Biochemist: A tryptophan sits on a strand at this binding site, in a Bro-N domain-containing protein from bacteria.

The target sequence is MKQELAIFEGFKIRRIYDEDTETWYFSVVDIIRVLTQQPDYQAARNYWKVLKNRIAKEGSQVVTNCNQLKMEASDGKKYKTDAADPETLLRLIQSVPSPKAEPTISR

Our starting binder, an 84-residue minibinder, is MRELMESLIEFSRELSEEARKRKNLSPEEKRELEALFKSFERDLYALARIAGEDADGTVFGNAFLRFLIALYRLLNFLRRRRRQ

A model of the two together, with the target as the first chain:
């Protein structure tokens, strides 16, 4: 599997195409950053950490459907990263935000 | 692929219905909803066409990203404004 970098609205989104399954896997944190407009990668990681925990506690299997794939970080090294295929991403965005717990700073 | 697209089309129908229910929107909110829905539909149709072809995987990946983000923005707007 070979990592690619997509650019969307100035955001860098890491993705890997698995030729055996003909499936794209996208870095969940990178997707979260675009969706929630986080100022940097670390903020997006923190947002995902909180959301991931909440989704798991609500009994959703979305988190367990994510794969851990090694992806290159900004320092040039590869780390295990939550990655999701299209179907998992579609389910994930339905949980971001939750109707009861929309993350907002203005409170 | 076919099953994913069928699910998306059905979900799009649901979203269209929810969008039509919004009645107490300011002029600015109305413009935002129309823009979000237009982007969503455009990206959905583009994705559906590409999924029905034997397109390059990079083409599909890019189309999916555009659609995913457009869908999220529409969903986020509708969920905030569900208090009608």
């Amino acid at each position: 599997m070979k990592q690619e970098l997509a650019i969307f609205e100035g955001f860098k989104i890491r993705r890997i195409y698995d030729e055996d399954t003909e499936t794209w896997y996208f870095s969940v944190v990178d997707i979260i950053r675009v969706l929630t407009q986080q100022p940097d990668y670390q903020a997006a990681r923190n947002y995902w950490k909180v959301l991931k925990n909440r989704i798991a506690k609500e009994g959703s299997q979305v988190v367990t459907n994510c794969n851990q794939l090694k992806m290159e970080a900004s320092d040039g090294k590869k780390y295990k990263t939550d990655a999701a295929d299209p179907e998992t991403l579609l389910r994930l965005i339905q949980s971001v935000p939750s109707p009861k717990a929309e993350p907002t700073i203005s409170r | 692929m076919r099953e994913l697209m069928e699910s998306l089309i059905e979900f799009s129908r649901e979203l269209s219905e929810e969008a039509r229910k919004r009645k107490n929107l300011s002029p600015e909110e109305k413009r935002e909803l129309e823009a979000l829905f237009k982007s969503f539909e455009r990206d959905l149709y583009a994705l559906a066409r590409i999924a029905g072809e034997d397109a390059d995987g990079t083409v599909f990946g890019n189309a999916f990203l555009r659609f995913l983000i457009a869908l999220y923005r529409l969903l986020n707007f509708l969920r905030r404004r569900r208090r009608q």

How do they meet?

Structural biologist: That tryptophan, W24, hydrogen-bonds to the backbone of binder G57. From there the binder's third helix lays F64, L65, L68, I69 and Y72 across a hydrophobic target surface that includes F8, F26, L90 and I93. All these structures, and every effect on binding, come from prediction rather than experiment. Each variant is compared with the parent, the best design so far.

Biochemist: What does L71I/N76A do in the binder's third helix?

Structural biologist: It is computed to be favorable and becomes the parent. I71 leans less on target I93 than leucine did. N76 only grazed target P97, whereas A76 settles against S98, and the binder's first helix gains contacts with target P86 and E87. A small, helix-friendly alanine may ease the fit, but the mutations share the credit.

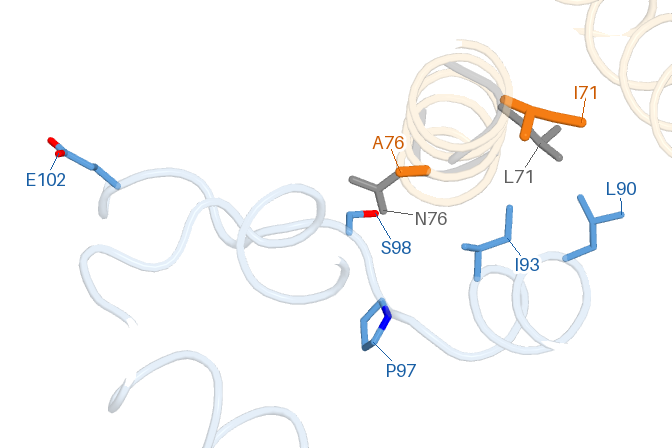
L71I/N76A near target I93, P97 and S98, with old side chains gray, new ones orange and target residues blue. Throughout, dashed lines are the polar contacts of just the one model drawn; the text follows the consensus of the predictions, so the two can differ.

Biochemist: And I69V/R80I, in that helix and the loop after it?

Structural biologist: The prediction hardly moves, so the parent stays. The shorter valine keeps target F8 but loses V34, while I80 meets target S98 as arginine did.

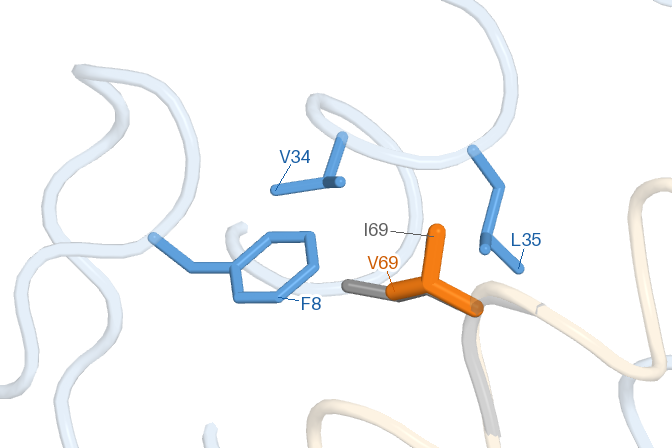
I69V with target F8, V34 and L35.

Biochemist: What about L75Y, late in the third helix?

Structural biologist: That is computed to be favorable, and it carries forward. Leucine simply rested against target Q94; tyrosine does so and also hydrogen-bonds to its backbone. Binder R79 gives up its own bond there, so position 75 may be the better place to supply it.

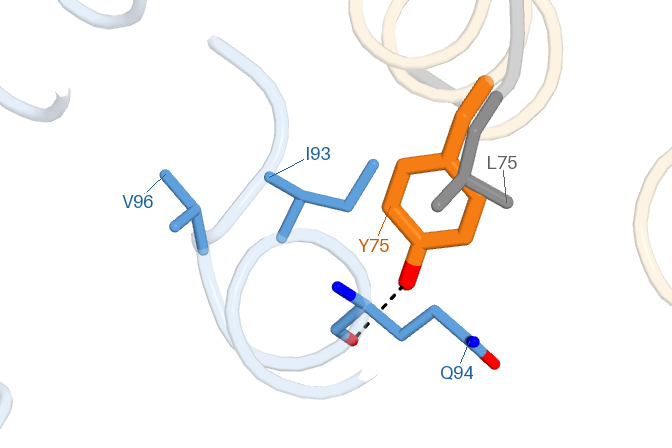
L75Y beside target I93, Q94 and V96.

Biochemist: Then R79Q, a turn further along?

Structural biologist: It comes out neutral and is not kept. Neither side chain holds a lasting target contact, so the charge seems dispensable.

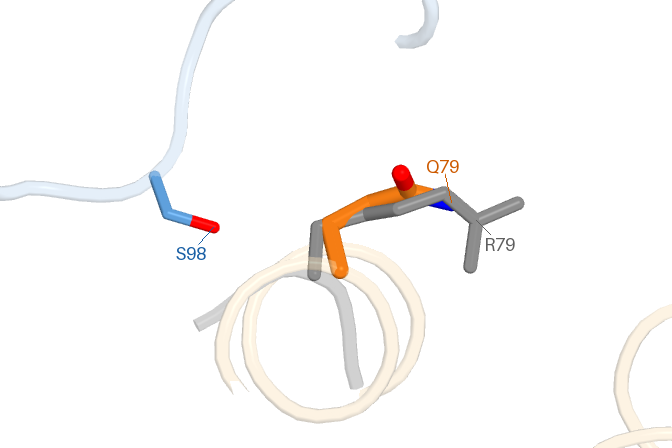
R79Q with target S98.

Biochemist: How does F11L fare in the binder's first helix?

Structural biologist: Again the computed effect is about nil, and the parent stands. Phenylalanine lies against target I93 and Q94, while leucine just brushes L90 and Q94. A smaller hydrophobic group apparently suffices.

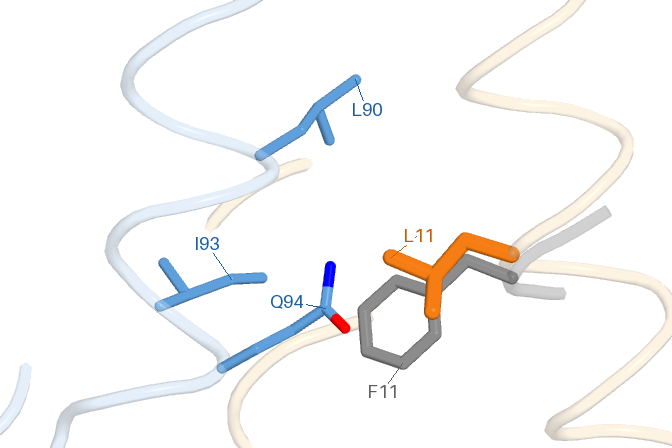
F11L near target L90, I93 and Q94.

Biochemist: Suppose both positions become glutamate, F11E/R79E?

Structural biologist: The pair is computed to be strongly unfavorable. E11 loses the phenylalanine's contacts, and position 79 still has none. Binder S7 and Y75 also lose their hydrogen bonds to target E87 and Q94. I suspect a charge is poorly suited to the greasy surroundings of position 11, though E79 may contribute.

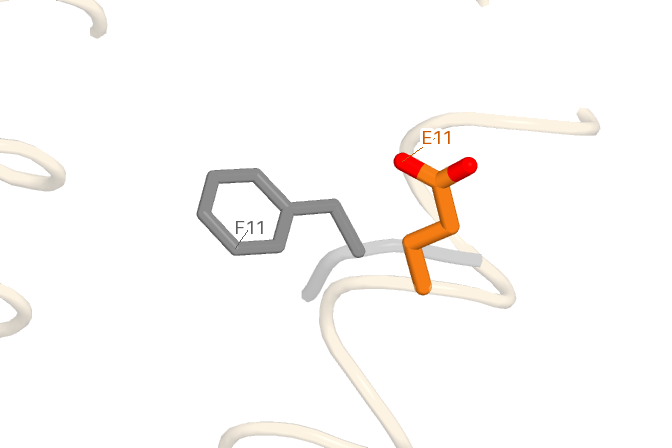
F11E, with the old binder laid onto the new pose and no target residue near enough to draw.

Biochemist: And G57E/L65R, in the third helix?

Structural biologist: Strongly unfavorable as computed, with no reliable placement of the binder. In the parent, G57 bonds to target W24 through its backbone and L65 rests against I13. Glutamate could crowd the former spot and arginine could bury a charge in the latter, but without a trustworthy structure both are guesses.

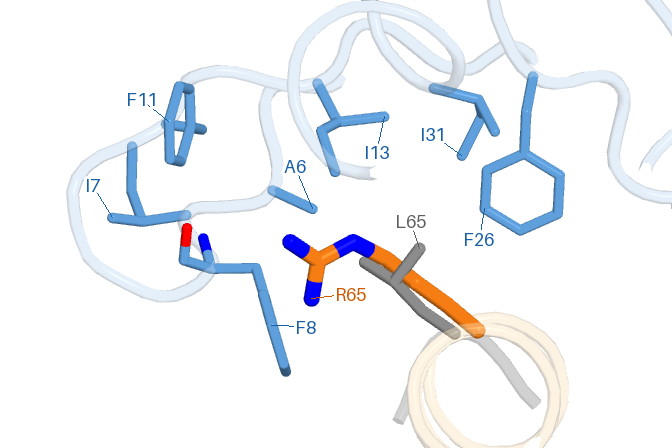
L65R, with the variant laid onto the earlier design's pose, among target F8, I13, F26 and I31.

Biochemist: What happens with F64I in the same helix?

Structural biologist: This single mutation is computed to be unfavorable. The ring spans target F26, P86 and L89, and isoleucine fails to reach L89. Neighbors find some new contacts, but binder L68 loses target I31 and I93, and Y75 loses its hydrogen bond. The broad ring probably helps seat the whole helix.

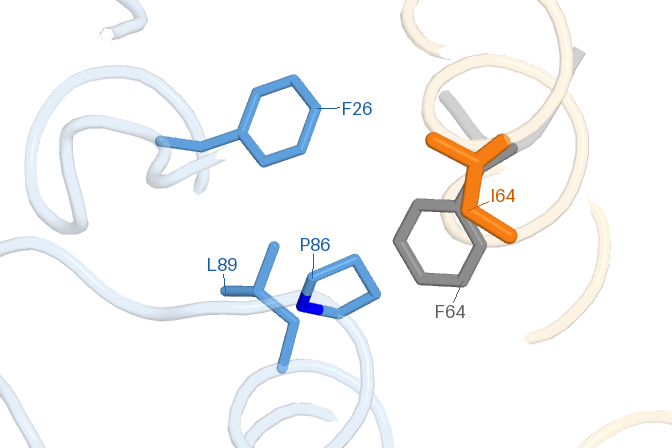
F64I against target F26, P86 and L89.

Biochemist: Further down that helix, I69M/Y72F?

Structural biologist: The computed effect is very unfavorable. Methionine keeps isoleucine's contacts with target F8 and V34. Y72 touched target L35, I93 and V96 and hydrogen-bonded to the P97 backbone, but phenylalanine retains only L35, and binder Y75 loses its bond too. The missing hydroxyl is the likelier cause, although it isn't isolated here.

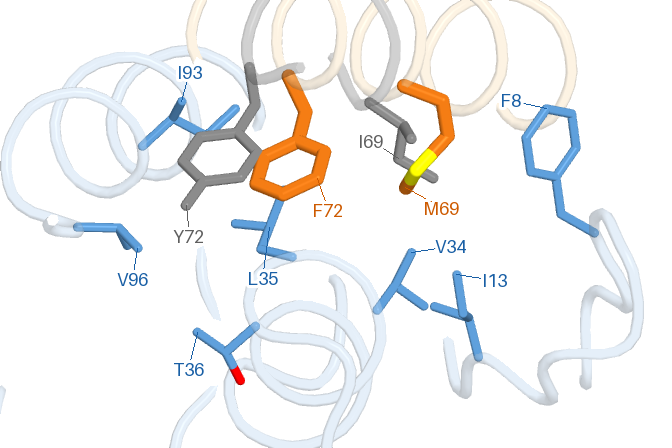
I69M/Y72F with target F8, V34, L35, I93 and V96.

Biochemist: Does R80E, in the binder's terminal loop, matter?

Structural biologist: It is computed to be neutral, so we keep the parent. Either residue only skims target S98 and K100, with glutamate also grazing A101. A salt bridge from binder E32 to target K100 appears, and binder R79 regains its bond to Q94, without evident benefit.

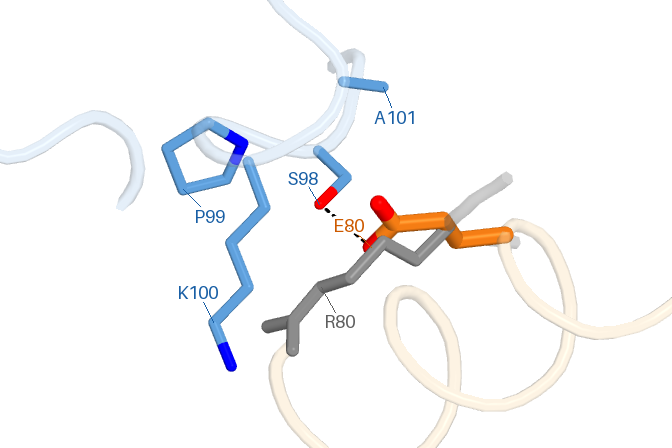
R80E near target S98, P99, K100 and A101.

Biochemist: What about E3K/L8V in the first helix?

Structural biologist: This variant is computed to be favorable and takes over as parent. Position 3 barely reaches target E87, and position 8 barely reaches target L90, both before and after; binder L4 actually loses its contact with E87. Lysine might suit the acidic E87 better than glutamate, but the contacts don't explain the gain.

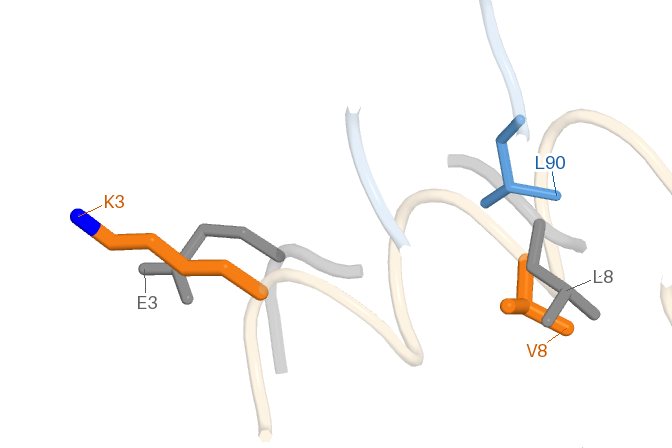
E3K/L8V with target L90.

Biochemist: And F67V/R81P, in the third helix and terminal loop?

Structural biologist: Together they are computed to be highly unfavorable. F67 only brushed target L90, valine has no stable contact, and position 81 has none either way. Some contacts appear elsewhere, while binder G61 loses its backbone bond to target R15. The mutations may disturb the binder's own structure, since the direct contacts explain little.

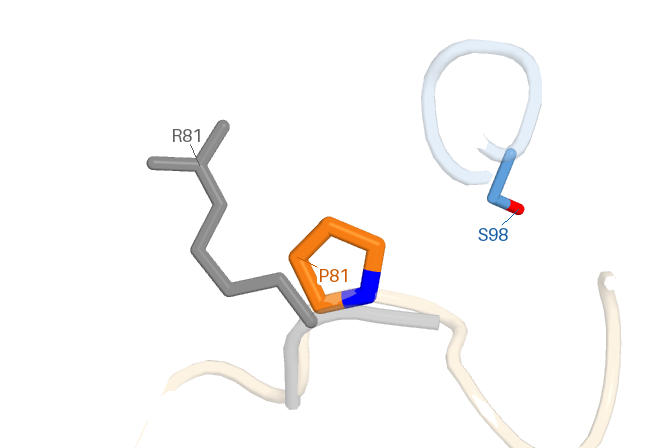
R81P with target S98.

Biochemist: How about F11Y/L68F, in the first and third helices?

Structural biologist: That combination is computed to be unfavorable. Y11 adds target I93 to its Q94 contact. F68 keeps leucine's hold on target I31, L89, L90 and I93 and adds L35. However, binder F64 slips off L89 and Y75 loses its hydrogen bond, so the extra bulk may displace well-fitted neighbors.

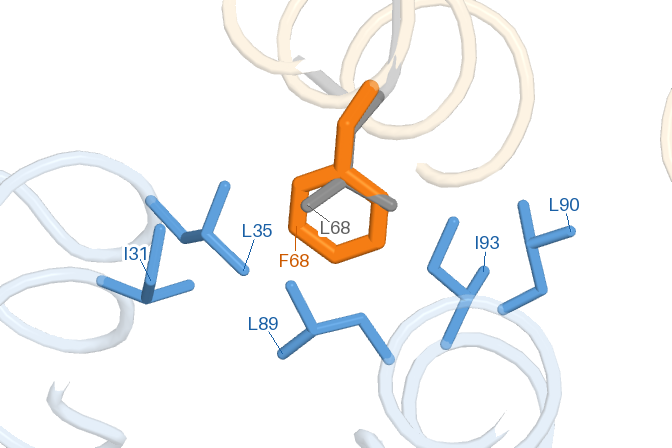
L68F among target I31, L35, L89, L90 and I93.

Biochemist: What does L65F/R73E do to the third helix?

Structural biologist: It comes out strongly unfavorable in the computation. L65 sat against target I13 and F26; the ring keeps I13 but trades F26 for F8, I31 and V34. Reversing the charge at 73 replaces a salt bridge to target E9 with one to K100. Either the bulk or the changed pairing could be responsible.

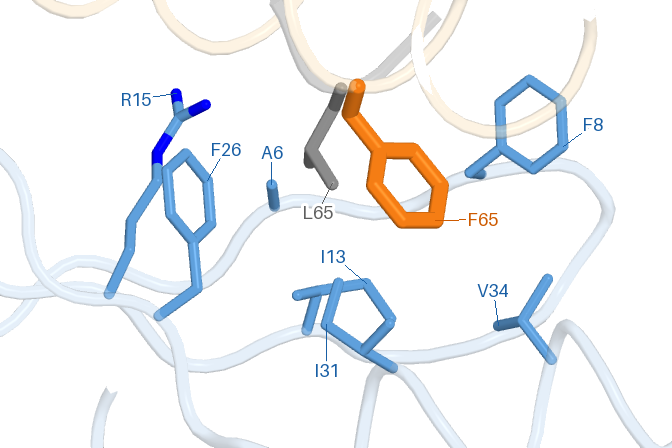
L65F with target F8, I13, F26, I31 and V34.

Biochemist: Back at binder position 75, what about Y75R?

Structural biologist: The prediction is essentially level, and tyrosine stays. Arginine also lies against target Q94 and bonds to its backbone. That suggests the position needs reach and a hydrogen-bond donor more than a ring.

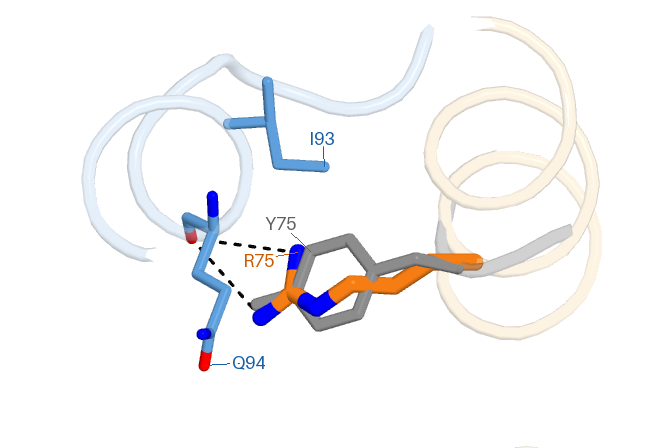
Y75R beside target I93 and Q94.

Biochemist: And K3D/S7N in the first helix?

Structural biologist: No real change is computed, and the parent remains. Asparagine preserves serine's hydrogen bond to target E87, which aspartate, like lysine, scarcely reaches. Target L90 exchanges binder F64 and L68 for F11. Since an acid is tolerated at 3, charge looks a weak explanation for the E3K/L8V result.

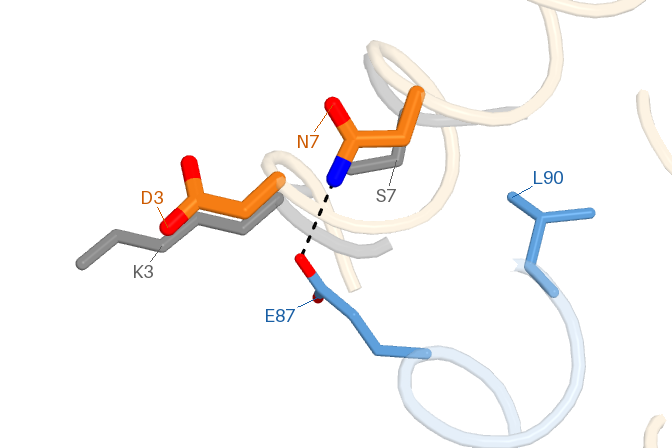
K3D/S7N near target E87 and L90.

Biochemist: What about G61D/A76V, toward opposite ends of the third helix?

Structural biologist: These are computed to be strongly unfavorable. G61 bonded to target R15 through its backbone; aspartate instead bonds to W24 and presses against W24 and F26. Valine shifts position 76 from target S98 to P97. Meanwhile binder F64 loses F26 and L90, and Y72 loses its bond to P97. Both positions may lack room for larger residues, though their effects can't be separated.

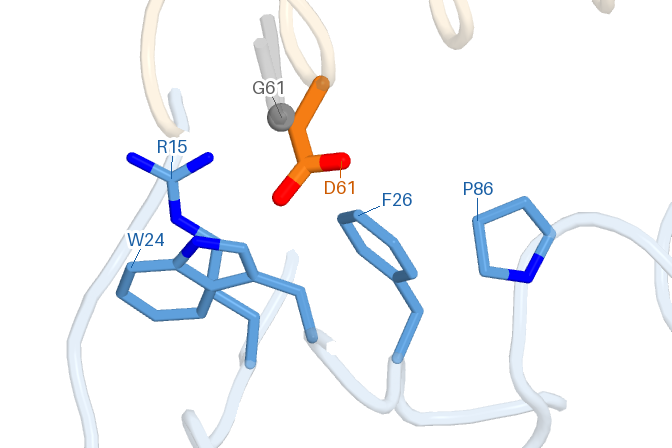
G61D among target R15, W24, F26 and P86.

Biochemist: So which design is best overall?

Structural biologist: The one carrying E3K/L8V/L71I/L75Y/N76A. It is computed to be far more favorable than the start, with a confidently predicted interface.

Its sequence is MRKLMESVIEFSRELSEEARKRKNLSPEEKRELEALFKSFERDLYALARIAGEDADGTVFGNAFLRFLIAIYRLYAFLRRRRRQ

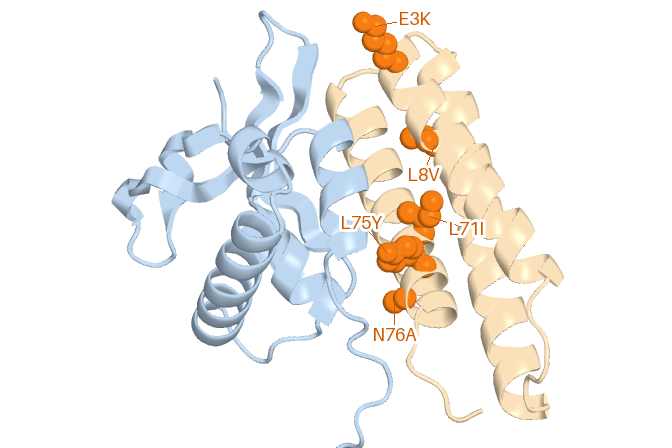
The whole final complex, with the target pale blue, the binder pale orange and side chains that differ from the start as orange spheres.

Biochemist: What does this target want from a binder?

Structural biologist: The predictions favor a helix with a closely fitted hydrophobic face. That means a ring at binder position 64 over target F26, P86 and L89, leucines at 65 and 68, and isoleucine or valine at 69 beside target F8. Glycines at 57 and 61 let the backbone bond to target W24 and R15, and alanine at 76 fits against S98.

Around that core they favor polar anchors: binder Y72 to the target's P97 backbone, tyrosine or arginine at 75 to the Q94 backbone, and R73 to E9. The binder's first helix contributes a hydrophobic residue at 11 and serine or asparagine at 7 for target E87, while positions 3 and 80 accept either charge.

They disfavor shrinking F64. On the evidence of paired mutations, they also argue against charges at 11 or 65, larger residues at 57, 61, 65, 68 or 76, removing the Y72 hydroxyl, reversing the charge at 73, and combining valine at 67 with proline at 81.